Target, an AraC family transcriptional regulator from bacteria (possibly one domain of it): MTPELKEIEPRKLVGSCITTTLSFDDTAALWKGFMSRHKEIVNRVDSGFYSMQVYPPGFKVEEFTRETEFERWAAVEVTSFDALPEGMQTKTLAGGLYAVFKHVGPVKKFVETSNYIYGTWLPQSDYRLDDRAHFERLGDKYYGPEHPESEEEIWLPIQLKPESNK
Starting binder, a 72-residue minibinder: MEDLEELLKEAIKEVLEEIKEAEEKAEKDGDKDDKYEHLPEITYISVIYYLLFIYLQRKKEEEEKKKKKKKK

Backbone model:
Amino acid sequence: MTPELKEIEPRKLVGSCITTTLSFDDTAALWKGFMSRHKEIVNRVDSGFYSMQVYPPGFKVEEFTRETEFERWAAVEVTSFDALPEGMQTKTLAGGLYAVFKHVGPVKKFVETSNYIYGTWLPQSDYRLDDRAHFERLGDKYYGPEHPESEEEIWLPIQLKPESNK
Amino acid sequence: MEDLEELLKEAIKEVLEEIKEAEEKAEKDGDKDDKYEHLPEITYISVIYYLLFIYLQRKKEEEEKKKKKKKK
């Protein structure tokens, strides 16, 4: 599989977020709550949903444990923040270069997709991951966790490796 | 960074078991909201793989710096 390399402008996201850990993950509750209200957002750019992870400033990967707190977001892209529904939050998705992979199939095959991305594609590429948020985008072809034709996008923030410049 | 690698192995096992249980329950209940309820499993995998790669990426960059210093 070959990703699409996309250079994007910053995107405005509106949604809900929680602070969570791997040990007591409330992401299911986050999505249930957000899906019950997503139609209140009247200025969406498209039908895509964003599932995003945001790590705290000064985060050190060496110190990560199942108890480390991070933000998890359920959101959609909007044209402006002028019509923010009560109780929802805003996030500006950073612009720049992303590698966009398409996962096809049920959720249980996501490990295979991840092994390719991180075990084959990234190591062989001229790119490194940078500090911007990574996320999944669910479009019109997301049919659910068991559907063999269900599609979702995996977005990774990338930049050229220093060695590649020489 | 044996701790992140072991965390990844255990997390993958737990997530696959949770997906299997959720699939069996969703089929029996027929709940329409189920297609978004499995996003925790995707996100969990995404977090663990991303963090493991960032750790390995940083370690490789540190090793390259040490090799440059050794040649001086």

Q: Where does the binder sit, and how are its effects known?

A: The structures and every effect given here are computed: they rest on how a structure prediction model scores the interface, and nothing is measured. In the starting model, helix 2 of the binder does most of the work. Its Ile42, Ile45, Tyr49 and Phe53 lie along a largely nonpolar stretch of the target that includes Val107, Phe110, Val111, Tyr118 and Leu122. Charged target residues border this stretch, among them Arg72, Arg128, Glu62 and Glu136. Helix 1 adds contacts near Val61, Arg66 and Val107. Each mutant below is compared with the parent, the best design so far.

## Mutant 1: E23V/Y44Q/Y49N/Y55V

Q: In the parent, binder Glu23 only grazes target Lys108 and Glu146. Tyr44 packs against Leu22, Tyr55 against Val61 and Glu62, and Tyr49 against Ser114, Asn115 and Tyr118, with a hydrogen bond to Asn115. Does E23V/Y44Q/Y49N/Y55V weaken the interaction between the binder and the target?

A: Yes, it is predicted to weaken it greatly, and the parent stays. The model no longer places the binder with confidence, so there are no new contacts to read. A likely reason is that three aromatic rings are lost together, though no single edit can be blamed.

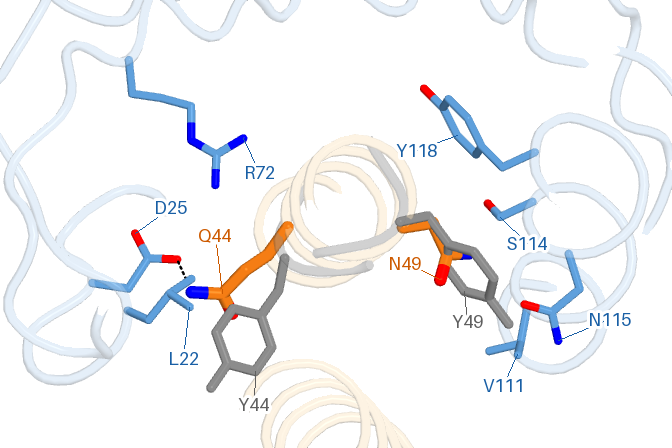
Close-up of Y44Q and Y49N, with the old side chains in gray, the new ones in orange and target residues Leu22, Asp25, Arg72, Val111, Ser114, Asn115 and Tyr118 in blue. Dashes in these pictures mark polar contacts in a single prediction; only those that persist from model to model count as bonds in the text.

## Mutant 2: L4V/H38F/F53M/E61P

Q: Binder Leu4 packs on target Val61, His38 on Pro145, and Phe53 on Tyr118, Leu122, Pro123 and Leu129. Glu61 forms a salt bridge with Arg128. Is L4V/H38F/F53M/E61P an upgrade?

A: No, a predicted downgrade, and the parent is unchanged. Again the model finds no placement it trusts. E61P may contribute, since proline fits poorly within a helix and carries no charge to pair with Arg128, but the edits are not separated.

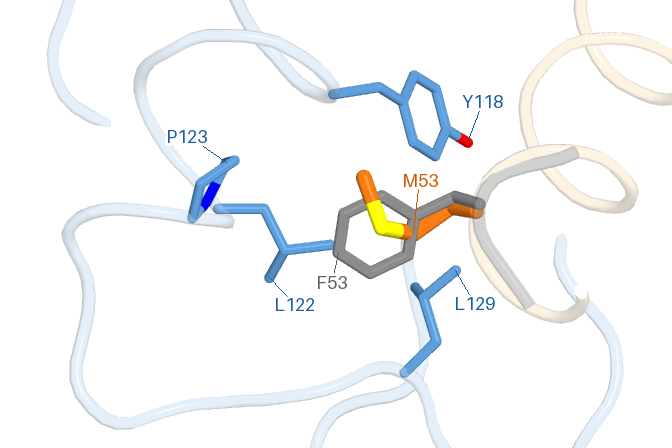
Close-up of F53M beside target residues Tyr118, Leu122, Pro123 and Leu129.

## Mutant 3: E23D/T43L/I45L/E61K

Q: Binder Glu23 touches target Lys108 and Glu146 only lightly. Thr43 packs on Arg72, Ile45 packs on Phe110 and Val111, and Glu61 pairs with Arg128. Does E23D/T43L/I45L/E61K favour binding or disfavour it?

A: It is predicted to disfavour it, by a wide margin, so the parent stays. The binder's position is too uncertain to list contacts. One plausible factor is E61K, which swaps a charge that attracts Arg128 for one that repels it; the other edits may matter as much.

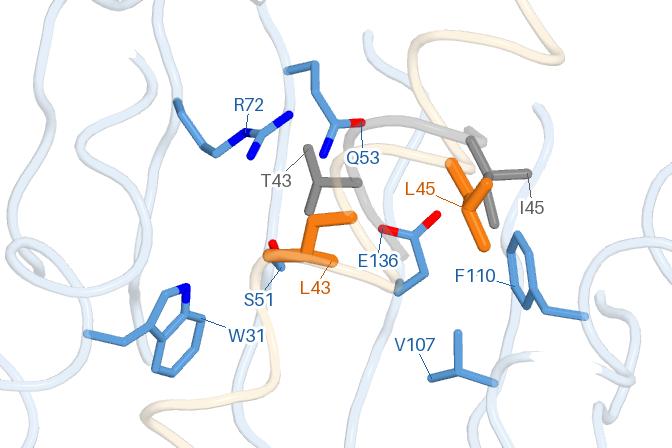
Close-up of T43L and I45L beside target residues Trp31, Ser51, Gln53, Arg72, Val107, Phe110 and Glu136.

## Mutant 4: V47T/Y50H

Q: Binder Val47 packs on target Leu22 and Phe70, while Tyr50 packs on Tyr55, Leu129 and His134. Does V47T/Y50H weaken the interaction?

A: No, the interaction is predicted to tighten, and this mutant becomes the parent, carrying both edits forward. Thr47 now packs on Tyr55 and Phe70 and hydrogen-bonds to Arg72. His50 hydrogen-bonds to Tyr118 and packs on Tyr118, Leu129 and His134. Some packing by Tyr36, Ile42 and Leu51 is lost. The gain may come from polar groups that can pair with polar target side chains, but the edits' shares are unknown.

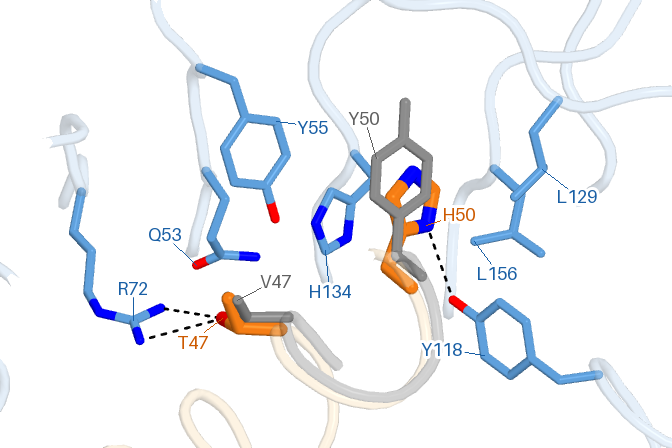
Close-up of V47T and Y50H beside target residues Gln53, Tyr55, Arg72, Tyr118, Leu129, His134 and Leu156.

## Mutant 5: I42F/T43W/Y49T/L51Y

Q: In the new parent, binder Ile42 packs on target Val107 and Phe110, and Thr43 packs on Arg72 and hydrogen-bonds to Ser51. Tyr49 keeps its contacts with Ser114, Asn115 and Tyr118, and Leu51 packs on Tyr55, Phe59 and Phe64. Is I42F/T43W/Y49T/L51Y an upgrade?

A: No, a large downgrade by prediction, and the parent stays. No trustworthy placement emerges. Three side chains grow while Tyr49 shrinks, so a poorer fit in size is a reasonable guess, without singling out any edit.

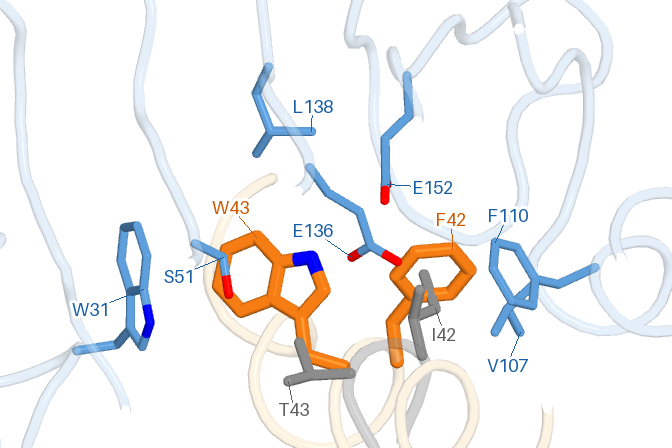
Close-up of I42F and T43W beside target residues Trp31, Ser51, Val107, Phe110, Glu136, Leu138 and Glu152.

## Mutant 6: Y44V/S46N

Q: Binder Tyr44 packs on target Leu22 and Asp25, and its side chain hydrogen-bonds to the backbone of Leu22. Ser46 packs on Phe110 and hydrogen-bonds to Glu136. Does Y44V/S46N favour binding or disfavour it?

A: The prediction says it disfavours it, and the parent is kept. Asn46 actually gains hydrogen bonds, reaching Tyr118 and His134 as well as Glu136. Val44, however, only brushes Leu22, Asp25 and Arg72. Valine has neither a ring nor a hydroxyl, which may explain the loss, although S46N could also carry a cost that the contacts do not show.

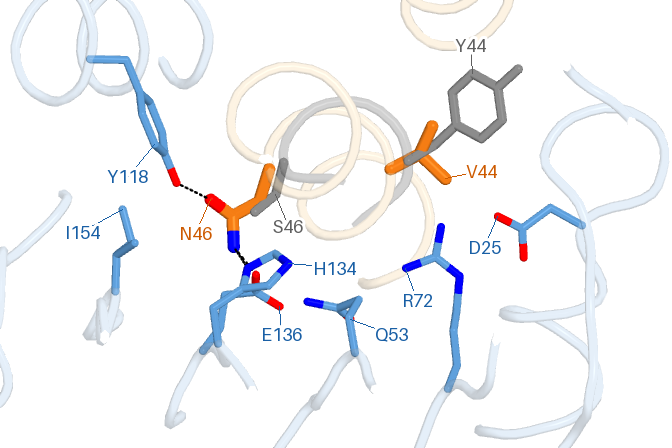
Close-up of Y44V and S46N beside target residues Asp25, Gln53, Arg72, Tyr118, His134, Glu136 and Ile154.

## Mutant 7: L7F/D34F/Y36F/E64R

Q: Binder Leu7 packs on target Arg66, and Asp34, in the loop, grazes Pro145. Tyr36 packs on Met35, Phe49, Leu138 and Tyr142, while Glu64 has no steady contact. Does L7F/D34F/Y36F/E64R weaken the interaction?

A: Yes, it is predicted to weaken it, so the parent remains. Yet Phe7 adds packing on Leu22, and Arg64 forms a salt bridge with Glu163. Phe34 still only grazes Pro145, and Phe36 loses Phe49 but keeps its other partners. These contacts do not explain the result.

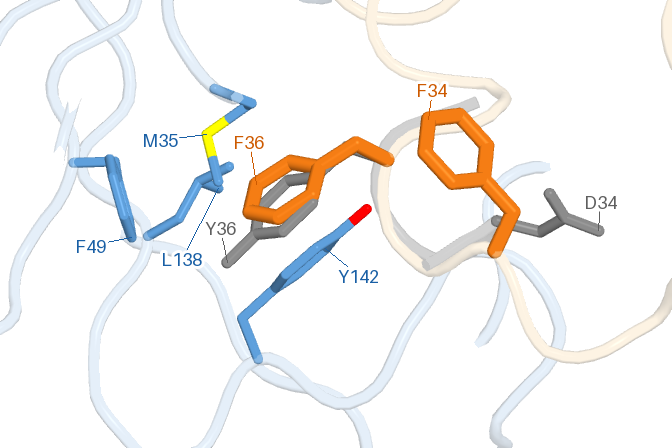
Close-up of D34F and Y36F beside target residues Met35, Phe49, Leu138 and Tyr142.

## Mutant 8: A22Y/Y55T

Q: Binder Ala22 barely reaches target Glu146, and Tyr55 packs on Val61 and Glu62. Is A22Y/Y55T an upgrade?

A: No, more of a sidegrade: the predicted interaction is about the same, and the parent stays. Tyr22 makes no steady contact. Thr55 still packs on Val61 but not Glu62, and neighbouring Arg58 also loses its packing on Glu62. Why these losses cost so little is not clear from the contacts.

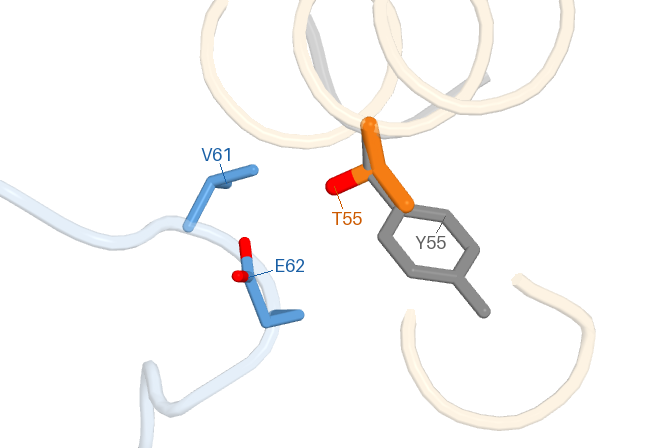
Close-up of Y55T beside target residues Val61 and Glu62.

## Mutant 9: Y44L/Q57D

Q: Binder Tyr44 makes the contacts with target Leu22 and Asp25 described above. Gln57 packs on Arg128, and its side chain hydrogen-bonds to the backbone of Leu129. Does Y44L/Q57D favour binding or disfavour it?

A: It disfavours it, according to the prediction, and the parent is unchanged. Leu44 packs only on Asp25, and Asp57 has no steady contact. Both hydrogen bonds to the target's backbone disappear, a likely cost that small packing gains by Leu4, Ile42 and Ile45 do not offset.

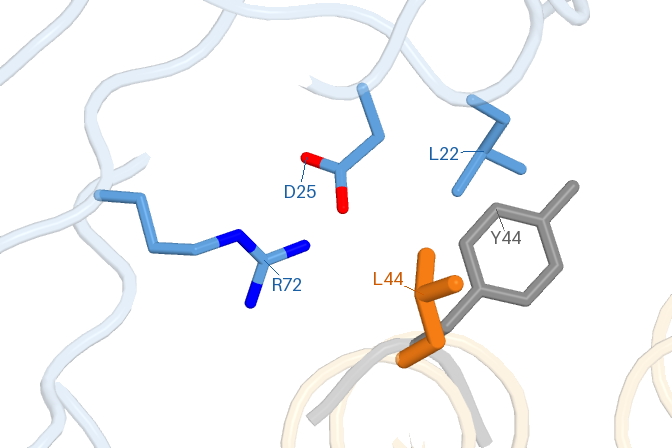
Close-up of Y44L beside target residues Leu22, Asp25 and Arg72.

## Mutant 10: D33N/H38Y/P40Q

Q: Binder Asp33, in the loop, has no steady contact. His38 packs on target Val107 and Pro145, and Pro40 on Thr27 and Ala28. Does D33N/H38Y/P40Q weaken the interaction?

A: No, it is predicted to tighten, and this mutant becomes the parent with all its edits. Tyr38 keeps its packing and adds Glu146, including a hydrogen bond. Gln40 packs on Asp25, Thr27 and Ala28, and its side chain hydrogen-bonds to their backbone. Lys35 loses its contacts with Tyr142 and Tyr143. The new hydrogen bonds are a plausible source of the gain; Asn33 still touches nothing steadily.

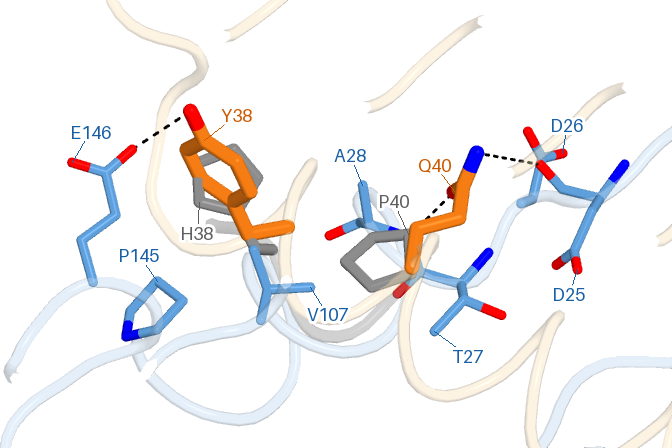
Close-up of H38Y and P40Q beside target residues Asp25, Asp26, Thr27, Ala28, Val107, Pro145 and Glu146.

## Mutant 11: K32R/K35L/R58N

Q: Binder Lys32 forms a salt bridge with target Glu146, Lys35 packs on Pro145, and Arg58 packs on Val61. Is K32R/K35L/R58N an upgrade?

A: No, another sidegrade by prediction, with the parent kept. Arg32 loses its steady contact, while Leu35 packs on Tyr142 and Asn58 hydrogen-bonds to Glu62. Tyr38 moves its packing from Glu146 towards Tyr142 and Glu152. Gains and losses may simply balance.

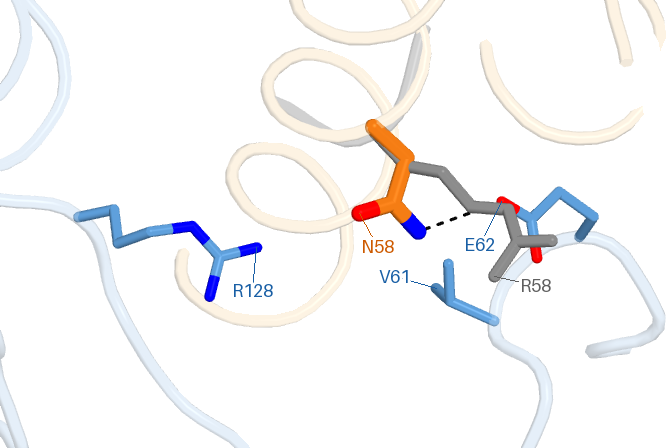
Close-up of R58N beside target residues Val61, Glu62 and Arg128.

## Mutant 12: L7M/E10Q/H50Y/R58Y

Q: Binder Leu7 packs on target Arg66, Glu10 touches nothing steadily, and Arg58 packs on Val61. His50 has the contacts with Tyr118, Leu129 and His134 it gained earlier. Does L7M/E10Q/H50Y/R58Y favour binding or disfavour it?

A: It favours it, the model predicts, and the mutant becomes the parent with every edit kept. Met7 packs on Leu22 and Thr65 as well as Arg66, and Tyr58 on both Val61 and Glu62. Tyr50, back to the original residue, trades Tyr118 for Tyr55. Broader packing by Met7 and Tyr58 may help, but H50Y cannot be separated from it, and Gln10 still has no steady contact.

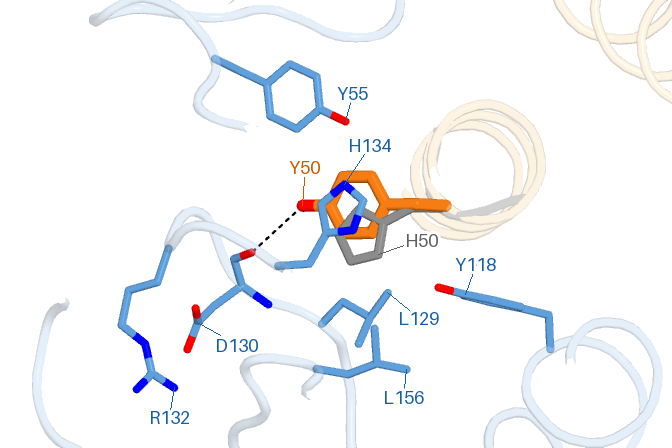
Close-up of H50Y beside target residues Tyr55, Tyr118, Leu129, Asp130, Arg132, His134 and Leu156.

## Mutant 13: Y50N/I54W/Y55N

Q: Binder Tyr50 packs on target Tyr55, Leu129 and His134, Ile54 on Val61 and Leu129, and Tyr55 on Val61 and Glu62. Does Y50N/I54W/Y55N weaken the interaction?

A: Yes, a weaker interaction is predicted, and the parent stays. Asn50 hydrogen-bonds to Tyr118 but packs only on His134, and Asn55 hardly touches Val61 and Glu62. Trp54 reaches Tyr55, Phe59, Val61 and Asp131, but no longer Leu129. Two tyrosines give way to small polar side chains, which probably cover the nonpolar surface less well.

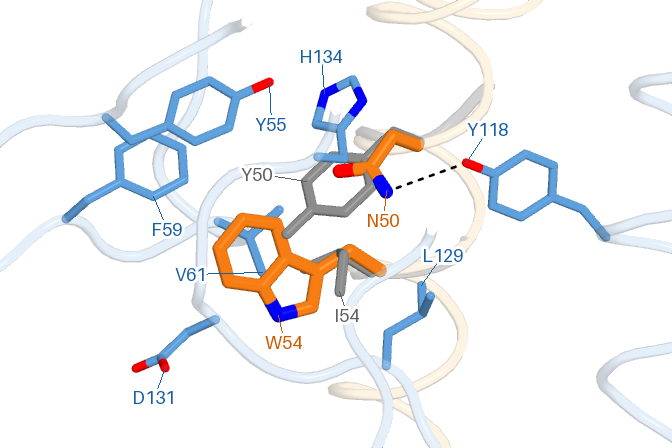
Close-up of Y50N and I54W beside target residues Tyr55, Phe59, Val61, Tyr118, Leu129, Asp131 and His134.

## Mutant 14: T43G/S46A/Y49N/Y55T

Q: Binder Thr43 packs on target Thr27 and Arg72, and Ser46 on Phe110 with a hydrogen bond to Glu136. Tyr49 and Tyr55 hold their usual places, against Ser114, Asn115 and Tyr118 and against Val61 and Glu62. Is T43G/S46A/Y49N/Y55T an upgrade?

A: No, a large predicted downgrade, so the parent is retained. The binder shifts on the target. Gly43 hydrogen-bonds to Arg72 through its backbone, Asn49 still hydrogen-bonds to Ser114 and Asn115, and Ala46 and Thr55 make only faint contact. Every edit trims a side chain, so lost packing is the likely theme.

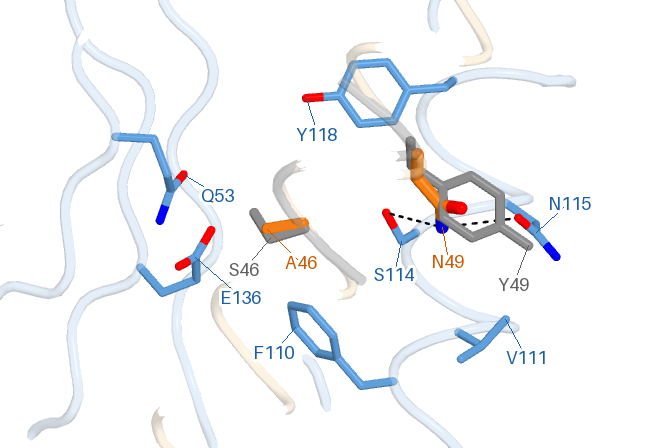
Close-up of S46A and Y49N beside target residues Gln53, Phe110, Val111, Ser114, Asn115, Tyr118 and Glu136.

## Mutant 15: E23L/Y36H/I45Q

Q: Binder Glu23 now forms a salt bridge with target Lys108. Tyr36 packs on Ala28, Trp31, Lys32 and Met35, and Ile45 on Phe110 and Val111. Does E23L/Y36H/I45Q favour binding or disfavour it?

A: It strongly disfavours it in the prediction, and the parent stays. The binder shifts, and none of the edited positions keeps a steady contact. Leu23 cannot pair with the charge on Lys108, and Gln45 puts a polar group where a nonpolar one packed; either could contribute, as could Y36H.

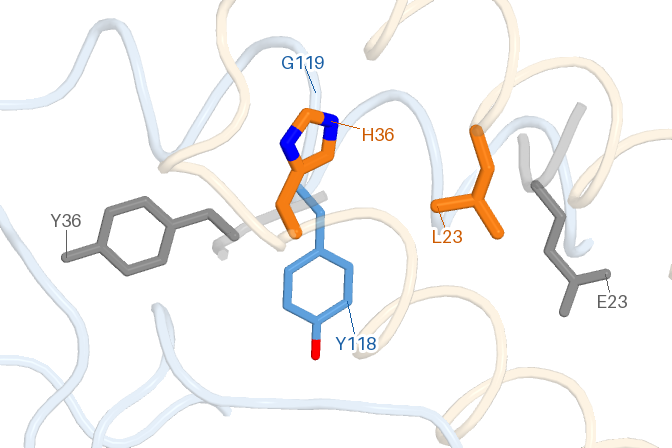
Close-up of E23L and Y36H, with the old binder laid onto the new pose and target residues Tyr118 and Gly119 drawn.

## Mutant 16: I19V/Y49N/Y50H

Q: Binder Ile19 packs on target Val107. Tyr49 packs on Ser114, Asn115 and Tyr118, and Tyr50 on Tyr55, Leu129 and His134. Does I19V/Y49N/Y50H weaken the interaction?

A: Yes, the predicted weakening is large, and the parent is unchanged. Val19 still packs on Val107, and His50 regains its hydrogen bond to Tyr118. Asn49 hydrogen-bonds to Ser114 and Asn115 but packs only on Tyr118. The missing ring at position 49 is a plausible cause, though not an isolated one.

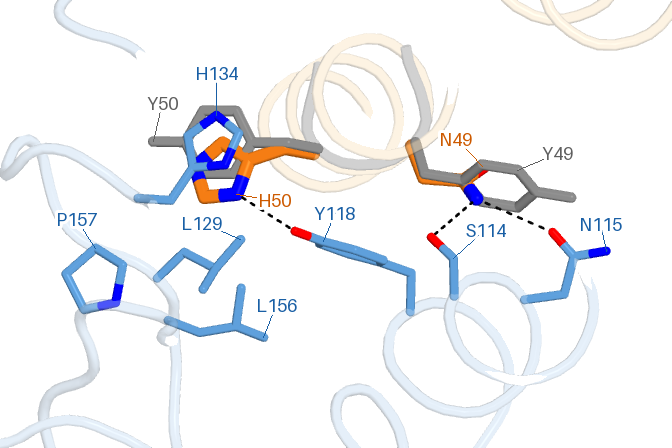
Close-up of Y49N and Y50H beside target residues Ser114, Asn115, Tyr118, Leu129, His134, Leu156 and Pro157.

## Mutant 17: I19V/Y36P/Y44Q

Q: Binder Ile19 packs on target Val107, Tyr36 on Ala28, Trp31, Lys32 and Met35, and Tyr44 on Leu22. Is I19V/Y36P/Y44Q an upgrade?

A: No, a downgrade, the model predicts, and the parent stays. Val19 keeps Val107, but Pro36 reaches only Ala28, and Gln44 merely brushes Leu22, Asp25 and Arg72. Losing two aromatic rings from a partly nonpolar surface is the likely reason.

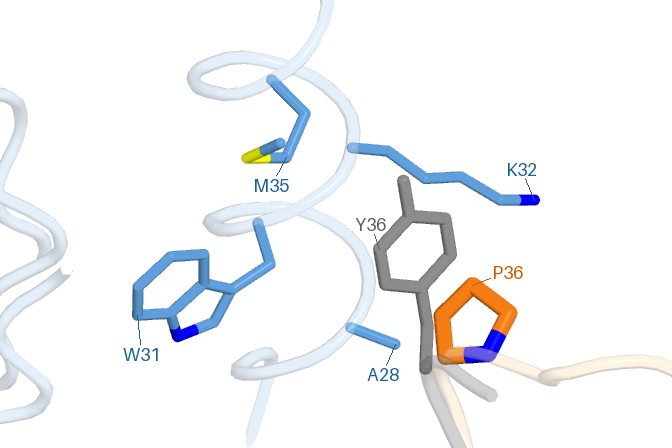
Close-up of Y36P beside target residues Ala28, Trp31, Lys32 and Met35.

## The best design

Q: Which design comes out best?

A: It is mutant 12, predicted to be far better than the start. It carries L7M, E10Q, D33N, H38Y, P40Q, V47T and R58Y, with position 50 back to tyrosine. Its sequence is: MEDLEEMLKQAIKEVLEEIKEAEEKAEKDGDKNDKYEYLQEITYISTIYYLLFIYLQYKKEEEEKKKKKKKK

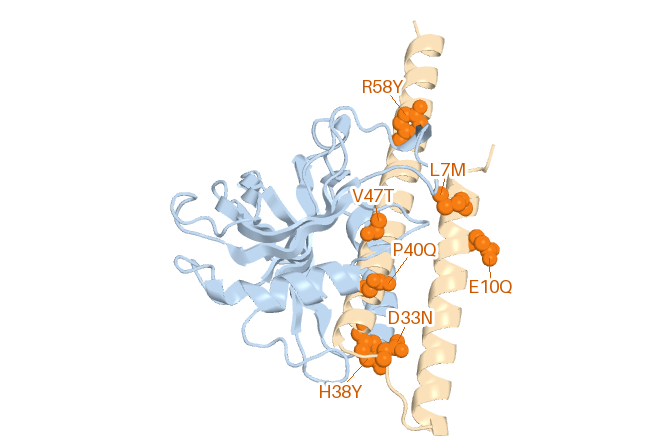
The whole final complex, with the target in pale blue, the binder in pale orange and the side chains that differ from the start as orange spheres.

## What this target wants

Q: What do the predictions favour in a binder for this site?

A: They favour keeping tyrosine at position 49, against Ser114, Asn115 and Tyr118: every mutant that replaces it falls far behind, even when asparagine keeps the hydrogen bonds. Tyrosine also looks best at 36, near Trp31 and Met35, and at 44, near Leu22, since each substitute tried there sits in a weaker mutant. Ile45 suits the nonpolar pocket of Phe110 and Val111, where neither leucine nor glutamine appears in a successful design.

Polar side chains seem to belong where they have partners: threonine at 47 by Arg72, glutamine at 40 by the backbone near Thr27, tyrosine at 38 by Glu146, and serine at 46 by Glu136. Glu61 is best left to pair with Arg128, avoiding lysine and proline there.

Some positions are more forgiving. Both histidine and tyrosine at 50 appear in improved designs, and threonine at 55 is tolerated in one mutant but not in another. Position 58 accepts asparagine without clear change, while tyrosine there belongs to the best design.

What to avoid is trimming the aromatic side chains of helix 2, enlarging several of its side chains at once, or setting like charges face to face. Because all these edits were tested in groups, each lesson is a lead to test alone, not a settled rule.